The starting design is a 64-residue, three-helix minibinder that lies against Heme-binding protein 1 from Xenopus laevis, mainly through its first helix. All structures and binding outcomes here are predicted by computation, and none has been measured at the bench.

Target sequence: MFGMIKNSLLGGVENNEGKLVSKGEKDGVAFEEREYEGGKFISTEVSGKPFDEASKEGVLRLLKYVGGSNNKSAGMGMTSPVIINSYPSENDTLQPNVKVLLRIPSQYQADPPVPTDNTIQIEDRESVTLYSTQFGGYAKEADYVSHAAKLRSCLGPDISYHSDYYMCCGYDPPMKPYGRRNEVWFIKNN

Starting design: MTQEQIEAMVDMALHYLFMFYEPGKTIEGQLNEVARKFTEGWSEEDKKRLKKLFFESYEEIMAQ

Co-folded model of the target and the binder:
């Protein structure tokens, strides 16, 4: 079995969920505040498609980069989570455009391979504080919208965070067919 | 393409399959769809190489 084992042996999945600052719970909904270290990411924007379809297309592009679609033809280790910037719309939906991001593995941070796909960018992102809530199962647009609403309710009006977008995150490693981990991240305002 | 390049893309195809698989569809159909996505623009020889290794890797994983 080369694929799953080789991926684990060649670097495995690097988890970048951030450092826990505090935990909270309100009305049965648990949430966390985390500090998330800045660094280099690959990103790609997909528009003109429903959120679920746009997300799949973006993830596909970034996985091809990690698999060798770069100037060094380098297969790289994966990072988690896959991050999807989503943009709220009217009627409890998400806009038909996303930005999908993957953190570049730590060993490549200083000099990451250059994408050969011109829809992919390397971004330097600043450290942020975020608020998160976790849920399981297969996540589609409605699930993210629902959990974003729960997180919004938990944080209340006194906590300041960006309301024009939030992040949809998936953590699923290939060796865990059960126990799927999804999160919604709100980014704290300065 | 080198064998190492093919293997790296099979790993990513497996990651994609596990993230987005649909239990109500046939496994063969989904494997074919994912293989096609990850080989878009490749030579027919390299497409066959990836598909063969991808299917074998999936079956090996599921046999455990």
């Amino acid at each position: 079995m080369f694929g799953m084992i080789k991926n684990s042996l060649l670097g495995g999945v690097e988890n970048n969920e951030g450092k826990l600052v505090s935990k909270g719970e309100k009305d049965g909904v648990a949430f966390e505040e985390r500090e998330y270290e800045g660094g280099k990411f690959i990103s790609t924007e997909v528009s003109g498609k429903p959120f679920d379809e746009a997300s799949k297309e973006g993830v596909l592009r970034l996985l091809k980069y990690v698999g060798g679609s770069n100037n060094k033809s380098a297969g790289m280790g994966m990072t988690s989570p896959v991050i999807i910037n989503s943009y709220p719309s009217e009627n409890d939906t998400l806009q038909p455009n996303v930005k999908v991001l993957l953190r570049i593995p730590s060993q490549y941070q200083a000099d990451p391979p250059v994408p050969t796909d011109n829809t992919i960018q390397i971004e330097d992102r600043e450290s942020v504080t975020l608020y998160s809530t976790q849920f399981g199962g297969y996540a589609k647009e409605a699930d993210y919208v629902s959990h974003a609403a729960k997180l919004r309710s938990c944080l209340g009006p006194d906590i300041s965070y960006h309301s024009d977008y939030y992040m949809c995150c998936g953590y699923d490693p290939p060796m865990k067919p059960y126990g799927r981990r999804n999160e919604v991240w709100f980014i704290k305002n300065n | 393409m080198t064998q190492e390049q093919i293997e790296a893309m099979v790993d990513m195809a497996l990651h994609y399959l596990f993230m987005f698989y649909e239990p109500g569809k046939t496994i063969e159909g989904q494997l074919n769809e994912v293989a096609r996505k990850f080989t878009e623009g490749w030579s027919e020889e390299d497409k066959k190489r990836l598909k063969k290794l991808f299917f074998e890797s999936y079956e090996e994983i599921m046999a455990q």

Along binder helix 1, Ala8, Met9, Met12, Tyr16 and Phe20 follow the target's helical stretch from Lys56 to Gly67. The binder's His15 and Phe18 meet target loop residue Pro174, and its Gln5 hydrogen-bonds to target Ser73. From helix 2, binder Lys37 and Phe38 add cover around target Leu60 and Lys64. Helix 3 contributes little, with binder Leu53 against target Phe2.

## Variant 1: positions 18, 38 and 60

With valine in place of Phe18, tryptophan in place of Phe38 and serine in place of Glu60, the design ranks far higher and becomes the reference. Where Phe18 rests on target Pro174, Val18 meets target Pro173 and Met175 and makes a backbone hydrogen bond to target Arg180. Binder His15 gains a hydrogen bond to target Asp172, and binder Met19 reaches target Val82.

Trp38 keeps the old packing and bonds to the backbone of target Leu60, while Ser60 has no lasting contact. The smaller residue at 18 may seat helix 1 better, but this variant alone cannot apportion the credit.

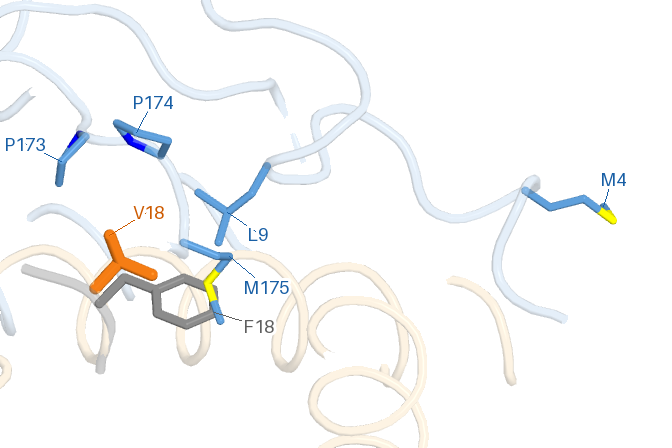
Valine (orange) in place of Phe18 (gray), with target Pro173, Pro174 and Met175 (blue). Throughout, dashed lines are the polar contacts of just the one model drawn; the description keeps to bonds found in a majority of the models.

## Variant 2: positions 15, 16 and 57

Glutamine in place of His15, leucine in place of Tyr16 and threonine in place of Ser57 together rank far lower. In the reference, His15 touches target Leu9 and Met78 and bonds to Asp172, Tyr16 covers target Leu60 and Leu63, and Ser57 only grazes target Ile5. The variant cannot be placed reliably on the target. Losing two interface rings is a plausible cause, though neither edit is isolated.

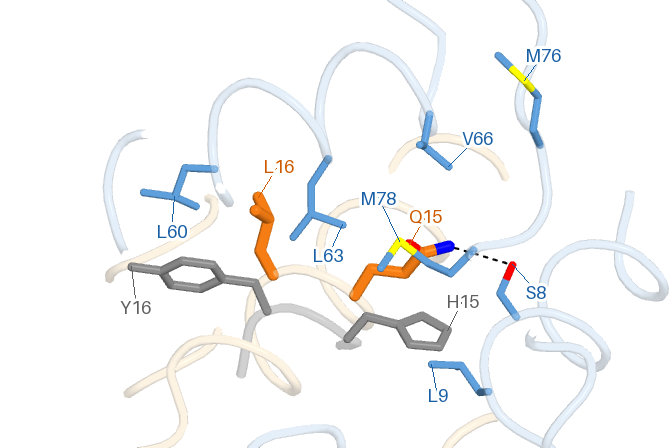
Glutamine in place of His15 and leucine in place of Tyr16, with target Leu60, Leu63 and Met78.

## Variant 3: position 11

Glutamate in place of Asp11 leaves the ranking about the same and is not kept. Both acids touch target Ile5 and hydrogen-bond to target Ser8, so the extra methylene seems to offer little.

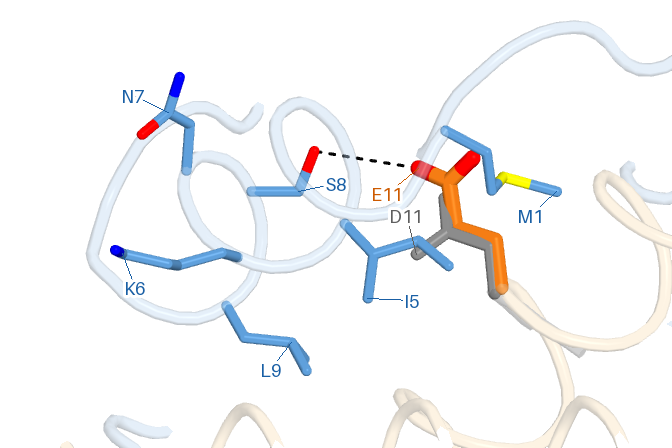
Glutamate in place of Asp11, with target Ile5 and Ser8.

## Variant 4: position 38

Restoring phenylalanine in place of Trp38 ranks higher, and this variant becomes the reference. Either ring lies against target Leu60, Leu63 and Lys64. The tryptophan's hydrogen bond disappears, but binder Lys37 recovers a backbone hydrogen bond to target Lys64 that was lost in variant 1. The smaller ring may let helix 2 settle more comfortably.

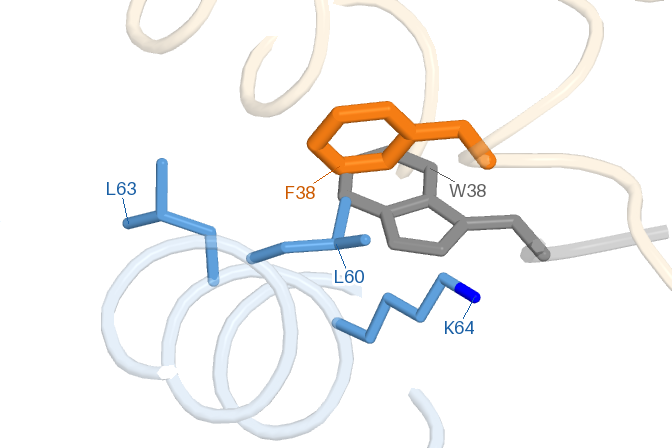
Phenylalanine in place of Trp38, with target Leu60, Leu63 and Lys64.

## Variant 5: position 18

The design ranks far lower with phenylalanine back in place of Val18. The ring touches target Leu9, Pro174 and Met175, but gives up valine's contact with Pro173 and its backbone bond to Arg180. Binder His15 also loses target Asp172, and binder Met19 loses target Val82. This single edit shows that valine matters here, probably because its compact side chain lets several neighbors engage at once. Val18 stays.

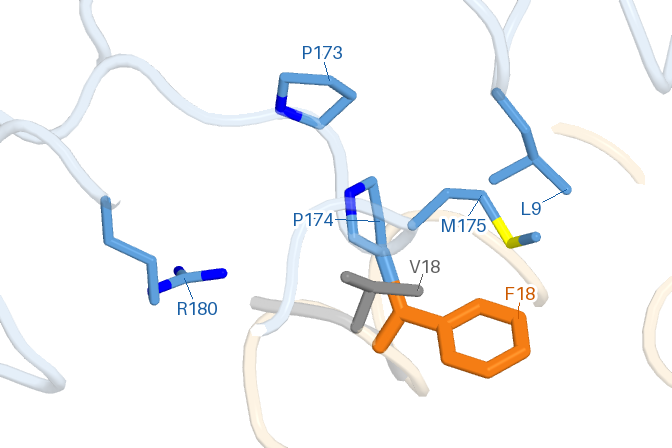
Phenylalanine in place of Val18, with target Pro173, Pro174, Met175 and Arg180.

## Variant 6: positions 9, 14 and 64

A variant carrying glutamine in place of Met9, phenylalanine in place of Leu14 and tryptophan in place of Gln64 ranks lower and is dropped. Gln9 adds hydrogen bonds to target Ser69 and the backbone of target Lys64 and Gly67. Position 14 shifts from target Leu9 to Met175, position 64 leaves target Lys6, and binder Tyr21 loses target Tyr138. The new bonds may scarcely repay the cost of displacing water, but any of the edits could be responsible.

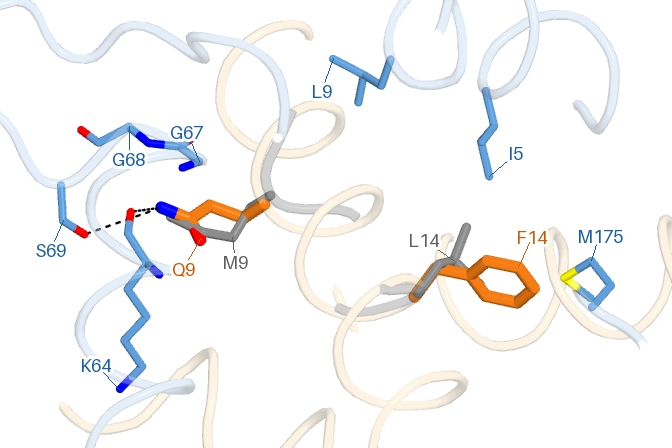
Glutamine in place of Met9 and phenylalanine in place of Leu14, with target Lys64, Gly67, Ser69 and Met175.

## Variant 7: position 60

Arginine in place of Ser60 ranks about level with the reference, which stands. Serine makes no sustained contact and arginine merely brushes target Ile5, as expected of a position at the fringe of the interface.

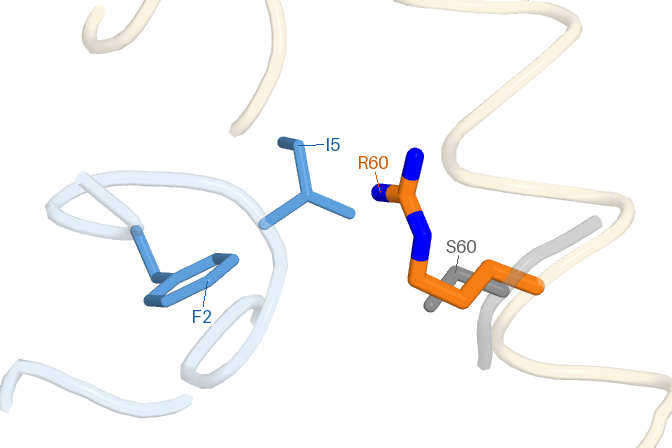
Arginine in place of Ser60, with target Phe2 and Ile5.

## Variant 8: positions 9, 14 and 21

Asparagine in place of Met9, tyrosine in place of Leu14 and threonine in place of Tyr21 make little difference to the ranking, and none is retained. Asn9 bonds to the backbone of target Gly67, where methionine simply packs. Position 14 trades target Leu9 for Leu10 and Met175, and position 21 trades target Tyr138 for a backbone bond to Arg180. Binder Glu22 loses its salt bridge to target Lys56, so gains and losses may cancel.

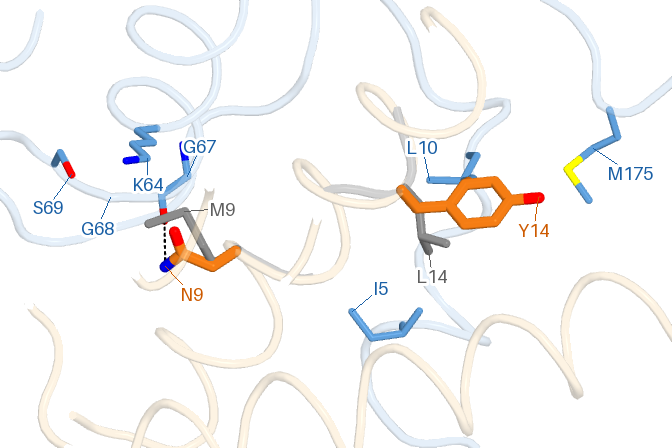
Asparagine in place of Met9 and tyrosine in place of Leu14, with target Leu10, Gly67 and Met175.

## Variant 9: positions 9, 11 and 18

Combining tryptophan in place of Met9, glutamate in place of Asp11 and phenylalanine in place of Val18 gives about the same rank, so the reference holds. Trp9 extends methionine's contact with target Gly67 to Lys64, Gly68 and Ser69, and Glu11 bonds to target Ser8. Phe18 lies on target Lys176 and Pro177, without the bond to Arg180. Since Phe18 alone ranks far lower, the other edits appear to compensate, perhaps through tryptophan's broader packing.

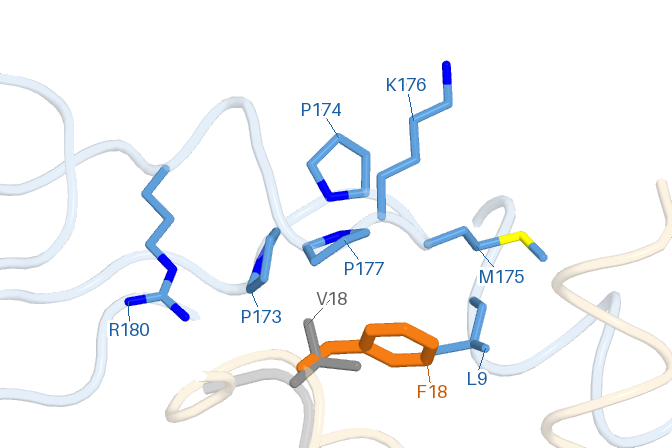
Phenylalanine in place of Val18, with target Pro173 through Pro177 and Arg180.

## Variant 10: position 19

With leucine in place of Met19, the rank is essentially unchanged, and methionine stays. Leucine exchanges target Val59 and Val82 for Pro173 and a backbone bond to Arg180. This looks like an even trade between hydrophobic side chains of similar size.

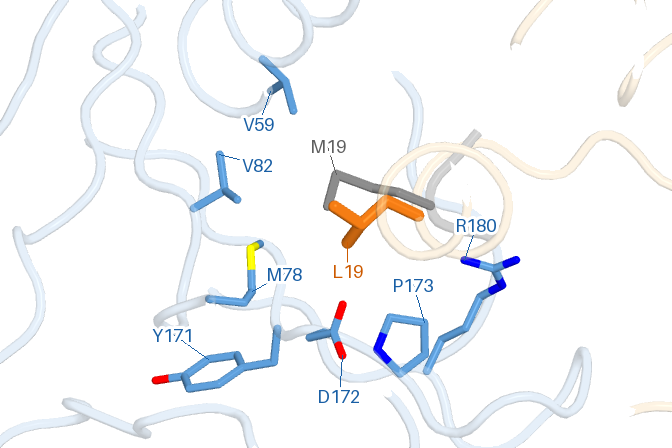
Leucine in place of Met19, with target Val59, Val82, Pro173 and Arg180.

## Variant 11: positions 7, 19 and 20

Tyrosine in place of Glu7, valine in place of Met19 and tyrosine in place of Phe20 rank far lower as a set and are discarded. In the reference, Glu7 has no persistent partner, Met19 reaches target Val59 and Val82, and Phe20 lies on target Lys56 and Val59. Valine may be too short, or the hydroxyl at 20 hard to bury, but without a dependable model of this complex both ideas are conjecture.

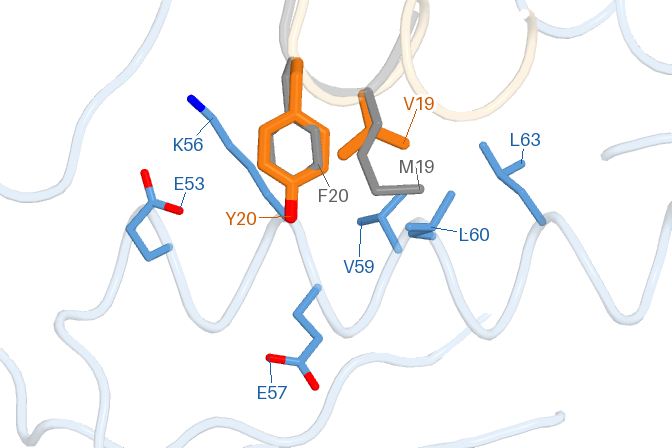
Valine in place of Met19 and tyrosine in place of Phe20, with the old binder overlaid on the new pose beside target Lys56, Val59 and Leu60.

## Variant 12: position 53

Tyrosine in place of Leu53 ranks on a par with the reference and is not adopted. Neither side chain holds a contact with the target from this spot on helix 3, and the shifts elsewhere have no evident net effect.

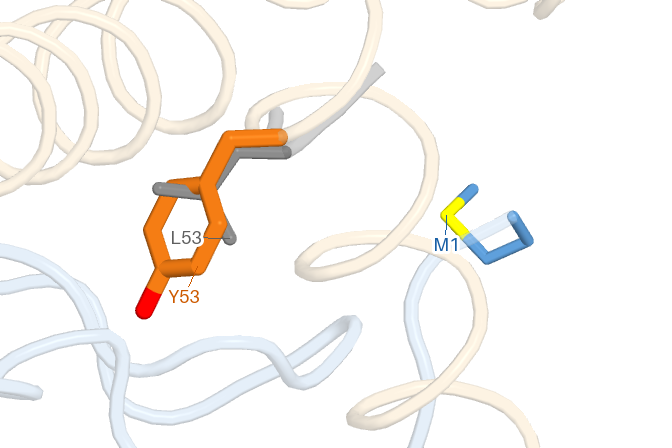
Tyrosine in place of Leu53, with target Met1.

## Variant 13: positions 9 and 60

Tryptophan in place of Met9, together with glutamate in place of Ser60, ranks slightly higher and gives a new reference. Methionine touches only target Gly67, whereas the indole also covers target Lys64, Gly68 and Ser69. Glycines leave the backbone exposed, which can suit a flat ring. Position 60 has no regular contact before or after, so Trp9 is the likelier contributor, although it is not tested alone.

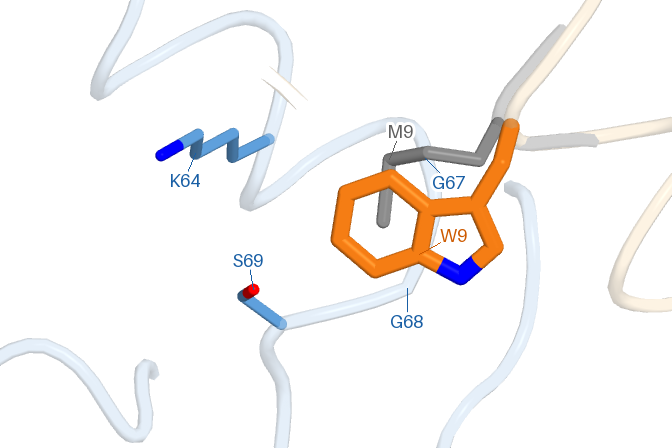
Tryptophan in place of Met9, with target Lys64, Gly67, Gly68 and Ser69.

## Variant 14: position 15

Lysine in place of His15 ranks slightly lower, so histidine remains. Lysine still touches target Met78 but, despite its positive charge, loses the hydrogen bond to target Asp172. Binder Met19 also slips off target Val82. The rigid imidazole may position its donor better than a flexible amine can.

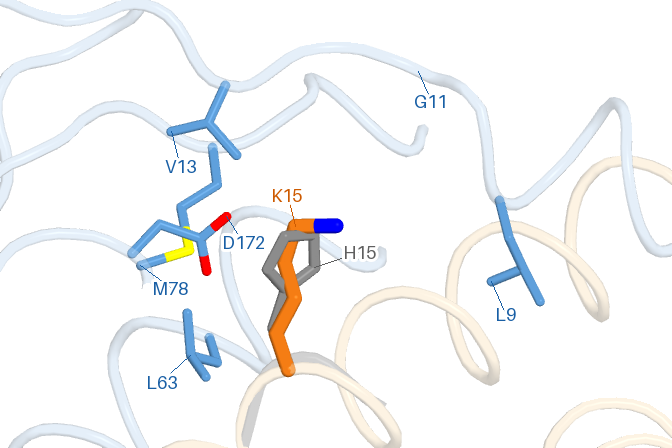
Lysine in place of His15, with target Met78 and Asp172.

## Variant 15: position 57

With isoleucine in place of Ser57, the ranking hardly moves, and the edit is left out. Isoleucine reaches target Leu9 where serine has no stable partner. The contacts do not explain why the added packing brings no gain.

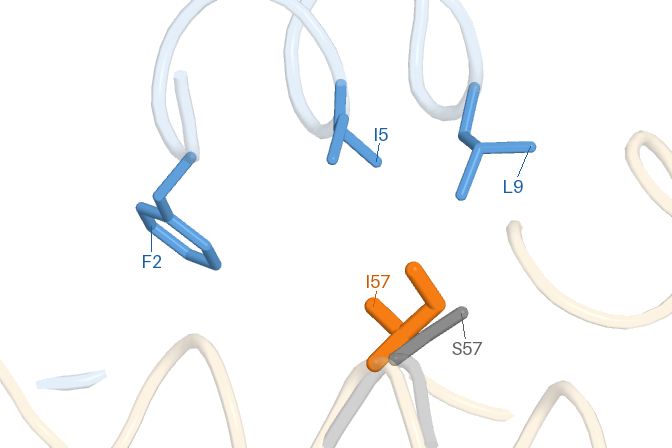
Isoleucine in place of Ser57, with target Phe2, Ile5 and Leu9.

## The resulting design

The best design overall is variant 13: MTQEQIEAWVDMALHYLVMFYEPGKTIEGQLNEVARKFTEGWSEEDKKRLKKLFFESYEEIMAQ

It ranks far higher than the start and has a confidently predicted interface. Because positions 38 and 60 have reverted, it differs only by tryptophan in place of Met9 and valine in place of Phe18.

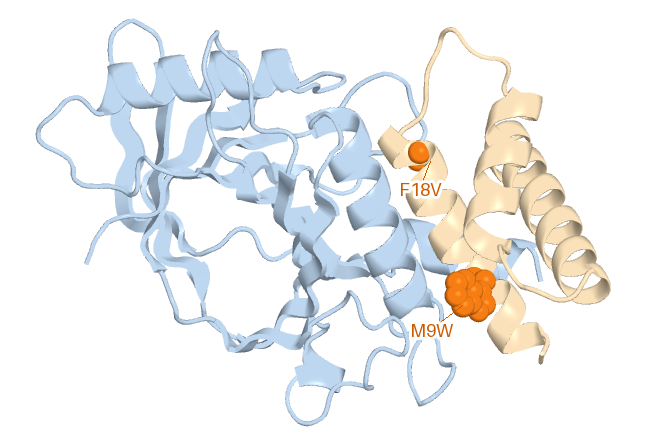
The final complex, with the target pale blue, the binder pale orange and the changed side chains, Trp9 and Val18, as orange spheres.

## What this target wants

The predictions favor a largely hydrophobic face along the target's Lys56 to Gly67 stretch, supplied by binder Met12, Tyr16, Phe20 and Phe38, with a salt bridge from binder Glu22 to target Lys56. Phenylalanine is preferred to tryptophan at binder position 38, while tryptophan at 9 probably adds a little over the target's glycines.

Beside the target loop from Asp172 to Arg180, they favor compact valine at binder position 18, histidine at 15 to bond with the aspartate, and methionine or leucine at 19. They argue against phenylalanine at 18 without compensating edits, and for caution in changing 15 and 16, or 19 and 20, together. The single edits tried at binder positions 11, 53, 57 and 60 make little difference, and extra hydrogen bonds at the rim do not reliably improve predicted binding.